# A minibinder against a Croceibacterium META domain protein

The binder covered one face of a helix, a neighbouring strand and several loops on its target, a META domain-containing protein from Croceibacterium. This surface mixed nonpolar side chains with polar groups, and the 64-residue binder met it mainly with β-strands.

Target sequence, possibly one domain of the protein: MAAMHRLLPLLAALALTACDGGAPPPEPAPSTAAPAPAPAPLDSLVGEYRVAGIDGQPLDAAYGIALSITDERIDFPNCRQIGWSYTFEDGKVSTERSPPGGLDAKPCDEPLPVYVVQMISAIDSAKKAERTPENGIDLKGGLRSVTLFSQ

Starting binder: QDYWYYYSNDDQALLFTKDDLYFVVKEKGKYILINGPDESEITKKEFEKLYKELKKIIEKIKKQ

Predicted starting complex, target first:
Amino acid sequence: MAAMHRLLPLLAALALTACDGGAPPPEPAPSTAAPAPAPAPLDSLVGEYRVAGIDGQPLDAAYGIALSITDERIDFPNCRQIGWSYTFEDGKVSTERSPPGGLDAKPCDEPLPVYVVQMISAIDSAKKAERTPENGIDLKGGLRSVTLFSQ
Amino acid sequence: QDYWYYYSNDDQALLFTKDDLYFVVKEKGKYILINGPDESEITKKEFEKLYKELKKIIEKIKKQ
Repeated sequence: MAAMHRLLPLLAALALTACDGGAPPPEPAPSTAAPAPAPAPLDSLVGEYRVAGIDGQPLDAAYGIALSITDERIDFPNCRQIGWSYTFEDGKVSTERSPPGGLDAKPCDEPLPVYVVQMISAIDSAKKAERTPENGIDLKGGLRSVTLFSQ
Repeated sequence: QDYWYYYSNDDQALLFTKDDLYFVVKEKGKYILINGPDESEITKKEFEKLYKELKKIIEKIKKQ
């Protein structure tokens, strides 16, 4: 069976090549950092979002804050009846705390995470909304900001 | 009556009024105050003082 081929030496060479190479196949990697395109103008805030960041810092997606924005309201699921009415015009935002209509308050007995309080603070003080380079929305203009990604 | 949103346990006290937000929390060995848009790290002594004050207010609200 010696005619089964000089492949056996090649297999040994492949093992050495694997140890020596160590590198995966080259992927198309960005070879340079291209400038990001300018964000699109922002005409409306209406949509369904997740909170992706607070004060310019990424928020772990596992935290899972959903934010719903209609023509008139900003809301998120909570047992504390926290929500806002808002206006948006020419990039300028004004928010006002306004409990969701038709809800009976139930006792909240769970701890409130710091990042949720930070989000509430950012929305309370929001003065403007702008697109991010990743095509998200920043609500900002006070000392705090929140970044929203569409779902 | 305006809605008051409040909560307390051993590690935090939270008070929402119509216009205000006060939150003190013990988290991962740090003590944090959030007062409206402002956030600061505070001492354990400052936390204990503020926590007691907020909890006293919350207990008065519960009796109304």

All structures and binding outcomes here were computed, and none was measured experimentally. Each step made substitutions in the binder's parent sequence, the best design up to that point.

## 1. Position 16

Glutamine was put in place of Phe16, which rested against the target's Ile82, Arg97 and Ile120. The variant was predicted to bind far worse and could not be placed reliably. A polar amide probably made a poor replacement for a ring on this largely nonpolar patch.

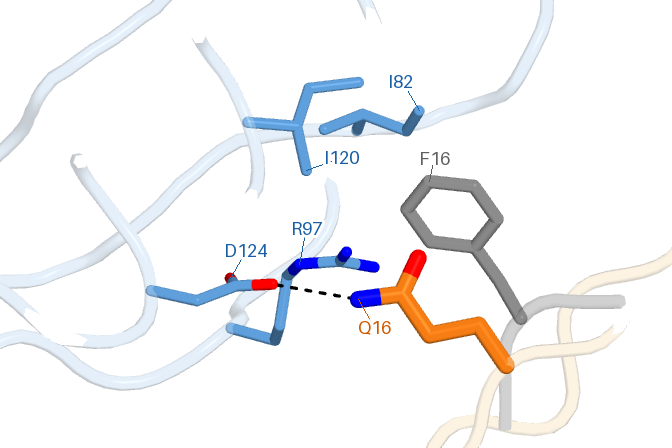
Glutamine (orange) in place of Phe16 (gray), with target Ile82, Arg97 and Ile120 (blue). Throughout, dashed lines are the polar contacts of just the one model drawn; some don't hold up in repeat predictions, and the text doesn't count them.

## 2. Positions 7 and 16

Proline in place of Phe16 was paired with leucine in place of Tyr7, which lay along target residues Cys108 to Pro111. The pair greatly underperformed in silico, leaving the binding mode uncertain. Proline lacks a backbone NH and may have disrupted its strand, though either substitution could have contributed.

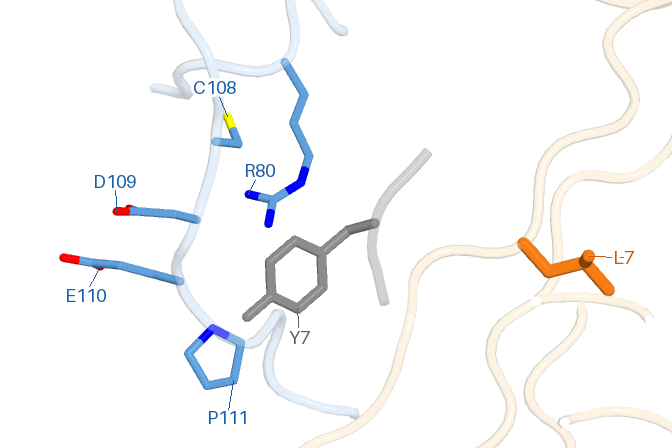
Leucine in place of Tyr7, overlaid on the parent's pose, with target Arg80 and Cys108 to Pro111.

## 3. Positions 4 and 33

This step put leucine in place of Trp4 and phenylalanine in place of Leu33, neither of which had touched the target consistently. The modelled interaction got stronger, and both substitutions entered the parent sequence. Leu4 settled against target Arg97 and Pro99, while binder Tyr3 left that proline and Phe33 found no lasting partner. Leucine may have fitted where the bulkier tryptophan could not, but its effect was not isolated.

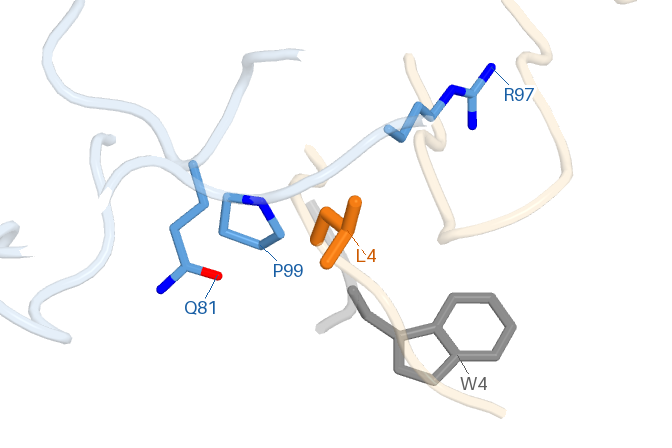
Leucine in place of Trp4, with target Gln81, Arg97 and Pro99.

## 4. Position 34

Phenylalanine was tried in place of Ile34, which touched Val117 on the target helix. The result was far inferior by the score. The ring reached target Val117 and Gln118, but binder Leu21 and Val25 lost target Ser121 and Val114, respectively. Extra bulk probably disturbed the neighbouring packing.

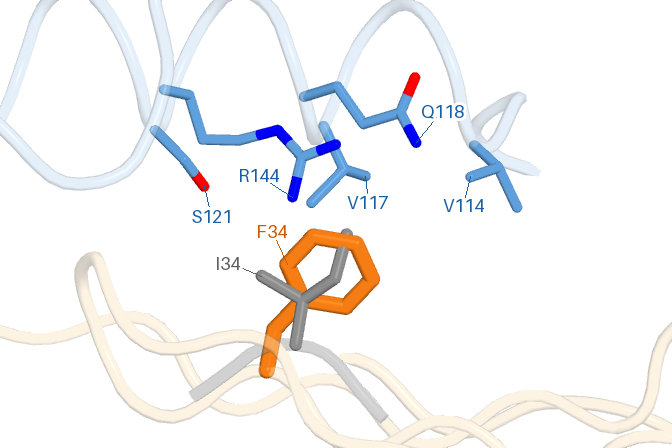
Phenylalanine in place of Ile34, with target Val114, Val117, Gln118 and Ser121.

## 5. Positions 12 and 25

Methionine went in place of Gln12, which touched target Pro111, and isoleucine in place of Val25, which touched target Val114. Together they were predicted to be strongly deleterious. No dependable complex emerged, so contacts could not reveal the cause.

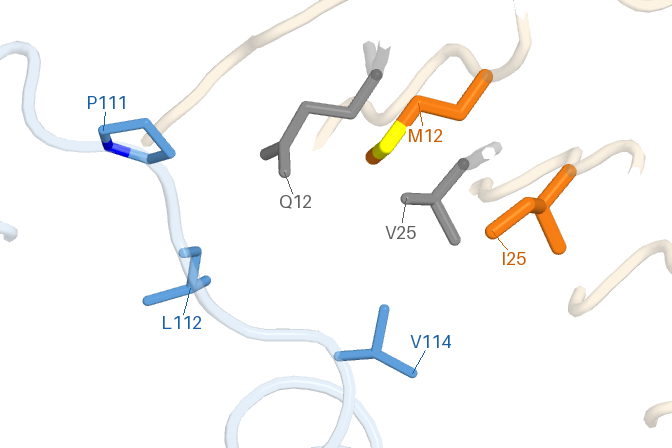
Methionine in place of Gln12 and isoleucine in place of Val25, with target Pro111, Leu112 and Val114.

## 6. Position 39

Aspartate was put in place of Glu39, which hydrogen-bonded to target Gln118 and formed a salt bridge with target Arg144, near the target's like-charged Asp55. The variant was predicted to bind worse. All three relationships persisted, although a side chain one carbon shorter may have made the favorable ones with poorer geometry.

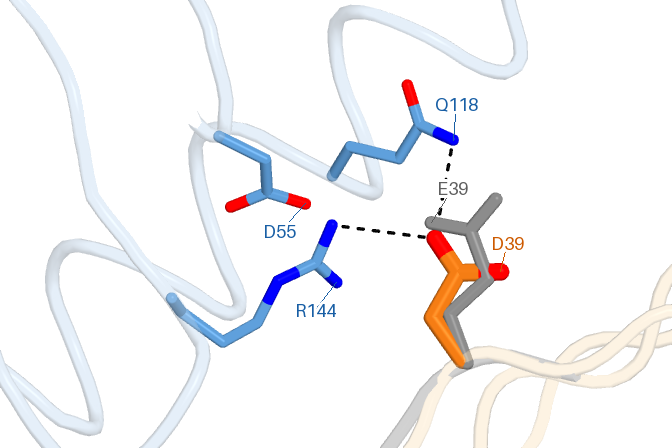
Aspartate in place of Glu39, with the parent overlaid on the new pose beside target Asp55, Gln118 and Arg144.

## 7. Position 27

Glutamine went in place of Glu27, which only grazed target Val114. The substitution was predicted to be neutral and was not kept. Glutamine made the same faint contact, suggesting that charge mattered little here.

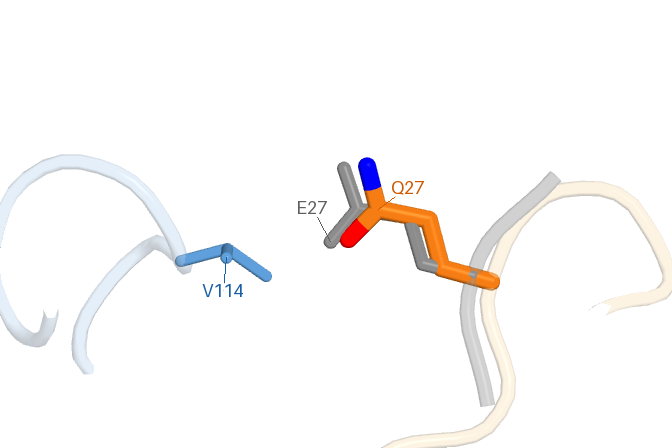
Glutamine in place of Glu27, with target Val114.

## 8. Positions 12 and 37

Isoleucine in place of Gln12, beside target Pro111, came with serine in place of Pro37, which skimmed target Ser121, Ser125 and Arg144. The modelled interaction got much weaker, with no trustworthy placement. As in step 5, position 12 had become nonpolar, hinting that its amide mattered, but both steps included a second substitution.

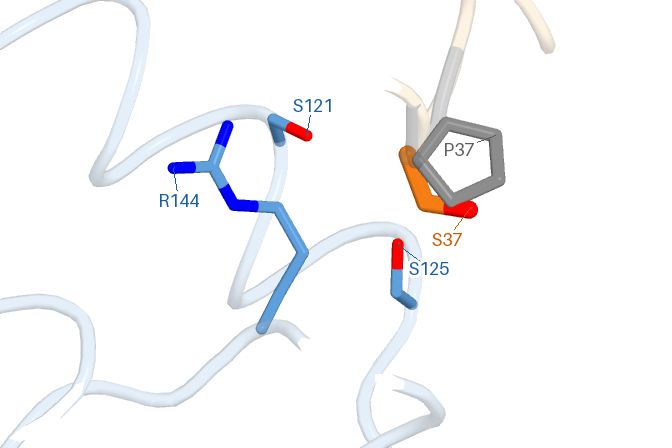
Serine in place of Pro37, overlaid on the parent's pose, with target Ser121, Ser125 and Arg144.

## 9. Positions 5 and 37

Lysine in place of Pro37 accompanied isoleucine in place of Tyr5. The tyrosine had touched target Arg80, Cys108 and Leu112 and hydrogen-bonded to the target backbone at Cys108 and Glu110. The variant was comparable by the score, and the parent sequence stayed.

Ile5 met target Arg80 and Ile82, while Lys37 brushed target Leu143. Binder Tyr3 gained target Arg97 to Pro99, perhaps offsetting contacts lost by binder Phe16 and Val25.

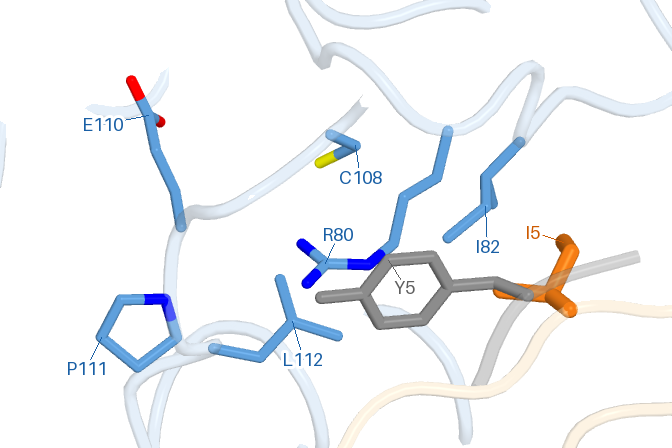
Isoleucine in place of Tyr5, with target Arg80, Ile82, Cys108 and Leu112.

## 10. Positions 19 and 36

Asparagine went in place of Asp19, which lightly touched target Arg97, and lysine in place of Gly36, whose backbone hydrogen-bonded to target Ser121. The pair underperformed in silico. Asn19 had no consistent partner, Lys36 lay against target Asp124 without the hydrogen bond, and binder Leu21 shifted from target Ser121 to Ile120. The loop may have needed glycine's backbone freedom, though the two effects were not separated.

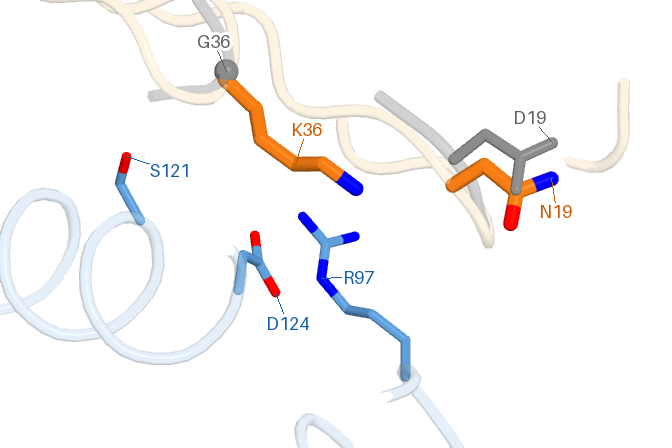
Lysine in place of Gly36 and asparagine in place of Asp19, with target Arg97, Ser121 and Asp124.

## 11. Positions 16 and 27

Proline in place of Phe16, the ring on target Ile82, Arg97 and Ile120, was combined with aspartate in place of Glu27, near target Val114. Predicted binding was far worse, and the binder's position was unresolved. Steps 1 and 7 made the loss of phenylalanine the likelier cause.

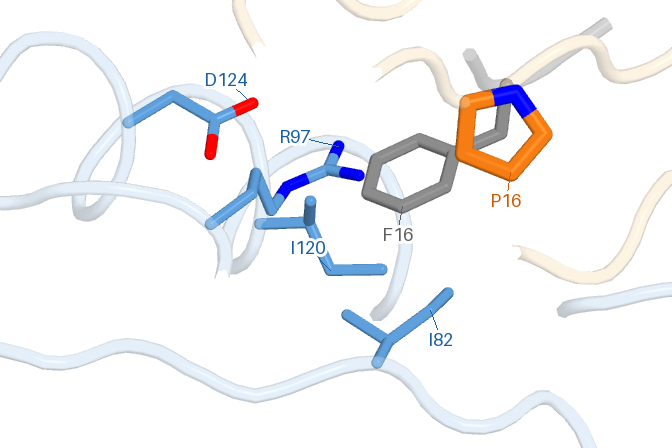
Proline in place of Phe16, with target Ile82, Arg97 and Ile120.

## 12. Positions 21 and 23

This step put histidine in place of Leu21, which covered target Val117 and Ser121, and valine in place of Phe23, which covered target Val114 and Val117. The design was far inferior by the score. His21 hydrogen-bonded to target Arg97 and Ser121 but left Val117, while Val23 reached only target Val117. The new polar bonds apparently could not repay the lost nonpolar coverage.

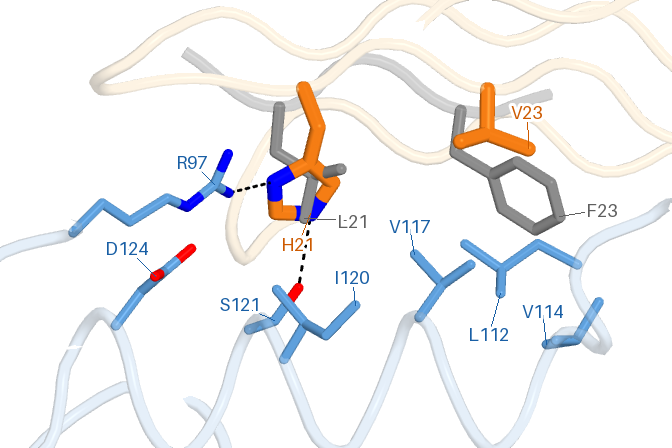
Histidine in place of Leu21 and valine in place of Phe23, with target Arg97, Val114, Val117 and Ser121.

## 13. Position 14

Isoleucine was tried in place of Leu14, which leaned on target Leu112. The variant outperformed in silico and became the parent sequence. Ile14 kept the same partner, binder Leu4 gained a backbone hydrogen bond to target Gln81, and binder Pro37 settled on target Leu143. Binder Glu39 no longer sat near target Asp55, and binder Val25 left target Val114. β-Branched residues favor strands, so isoleucine may have subtly reseated the sheet.

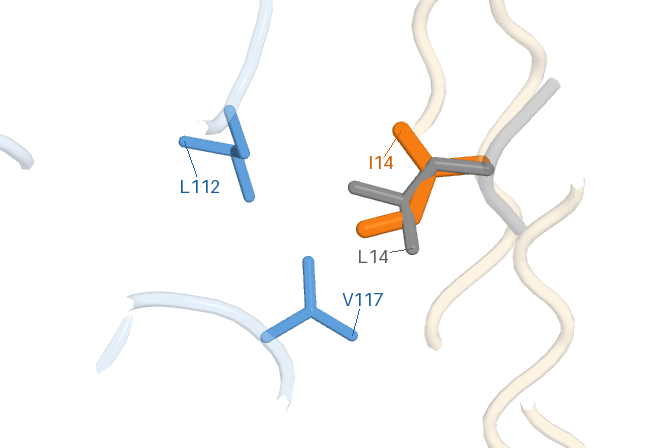
Isoleucine in place of Leu14, with target Leu112 and Val117.

## 14. Positions 2 and 4

Leucine went in place of Asp2, which touched target Leu103, and methionine in place of Leu4, which engaged target Gln81, Arg97 and Pro99. The modelled interaction got weaker. Neither new residue held a consistent contact, suggesting that the binder's N-terminal end had loosened.

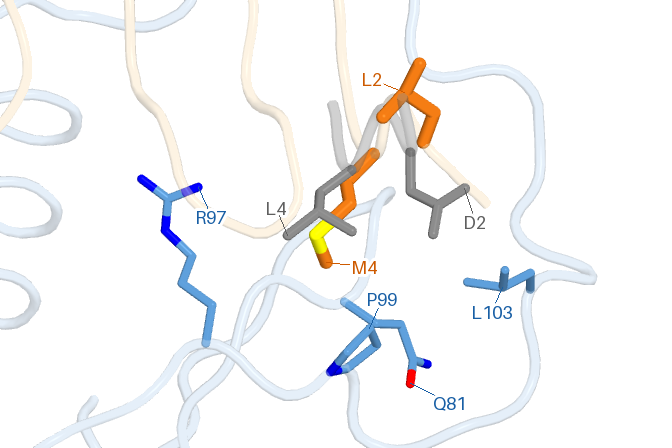
Methionine in place of Leu4 and leucine in place of Asp2, with target Gln81, Arg97, Pro99 and Leu103.

## 15. Position 37

Leucine was put in place of Pro37, which now rested on target Leu143. The substitution was predicted to be deleterious. Leu37 lay on target Ser121 and Ser125 instead, and binder Leu21 lost Ser121. Since lysine had been tolerated in step 9, in a different background, the cost may have come from leucine's placement more than from a strict need for proline.

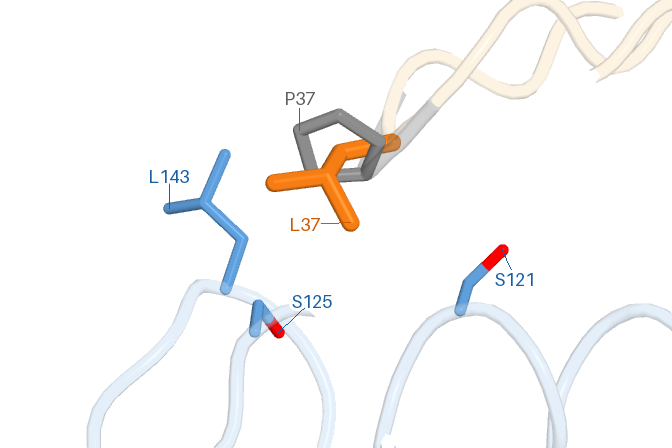
Leucine in place of Pro37, with target Ser121, Ser125 and Leu143.

## 16. Positions 21 and 32

Glutamine in place of Leu21, on target Val117 and Ser121, came with leucine in place of Ile32, which scarcely reached target Val114. The variant underperformed severely in silico and gave no reliable complex. As in step 12, polarity at position 21 was a plausible cause that was not tested alone.

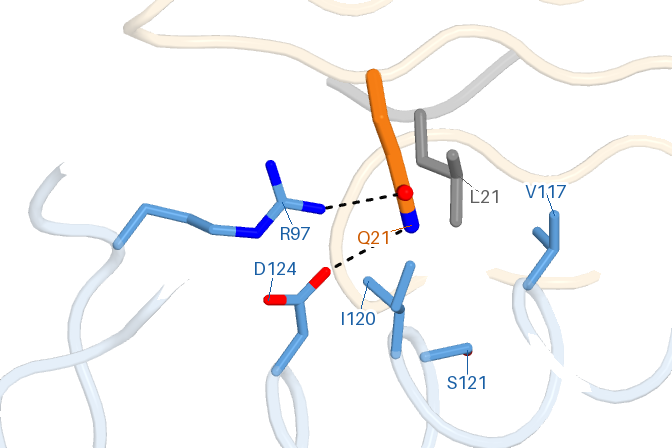
Glutamine in place of Leu21, with target Val117, Ile120 and Ser121.

## The resulting design and the target's preferences

The best design came from step 13 and carried leucine in place of Trp4, isoleucine in place of Leu14 and phenylalanine in place of Leu33. It was predicted to bind far better than the starting binder, with a confidently modelled interface.

Final binder: QDYLYYYSNDDQAILFTKDDLYFVVKEKGKYIFINGPDESEITKKEFEKLYKELKKIIEKIKKQ

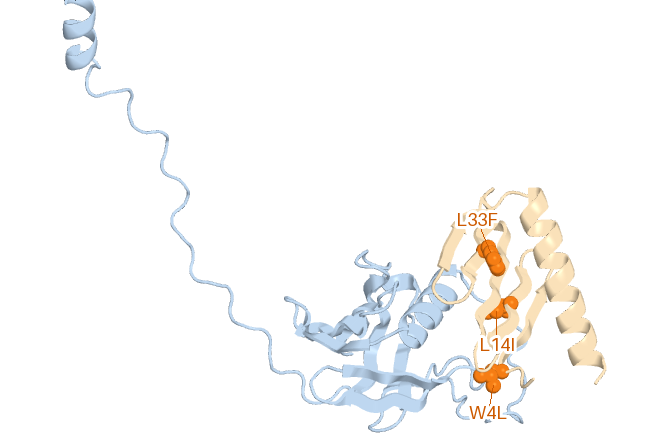
The final complex, with the target pale blue, the binder pale orange and side chains that differ from the start as orange spheres.

The predictions favored a closely fitted nonpolar centre. Binder Phe16 lay on target Ile82, Arg97 and Ile120, β-branched Ile14 met target Leu112, and binder Leu21, Phe23 and Ile34 gathered around target Val117. To one side, they favored binder Leu4, introduced together with Phe33, against target Arg97 and Pro99. Binder Tyr5, Tyr7 and Gln12 lined the target loop from Cys108 to Leu112, although Tyr5 appeared replaceable.

The preferred polar contacts were glutamate at binder position 39, reaching target Gln118 and Arg144, and backbone hydrogen bonds from binder Thr17 and Asp20 to target Arg97 and from binder Gly36 to target Ser121.

Among single binder substitutions, the predictions disfavored a polar amide at 16, an aromatic ring at 34, leucine at 37 and a shorter acid at 39. Paired substitutions argued more tentatively against proline at 16, nonpolar residues at 12, polar residues at 21, a small side chain at 23 and replacing Gly36.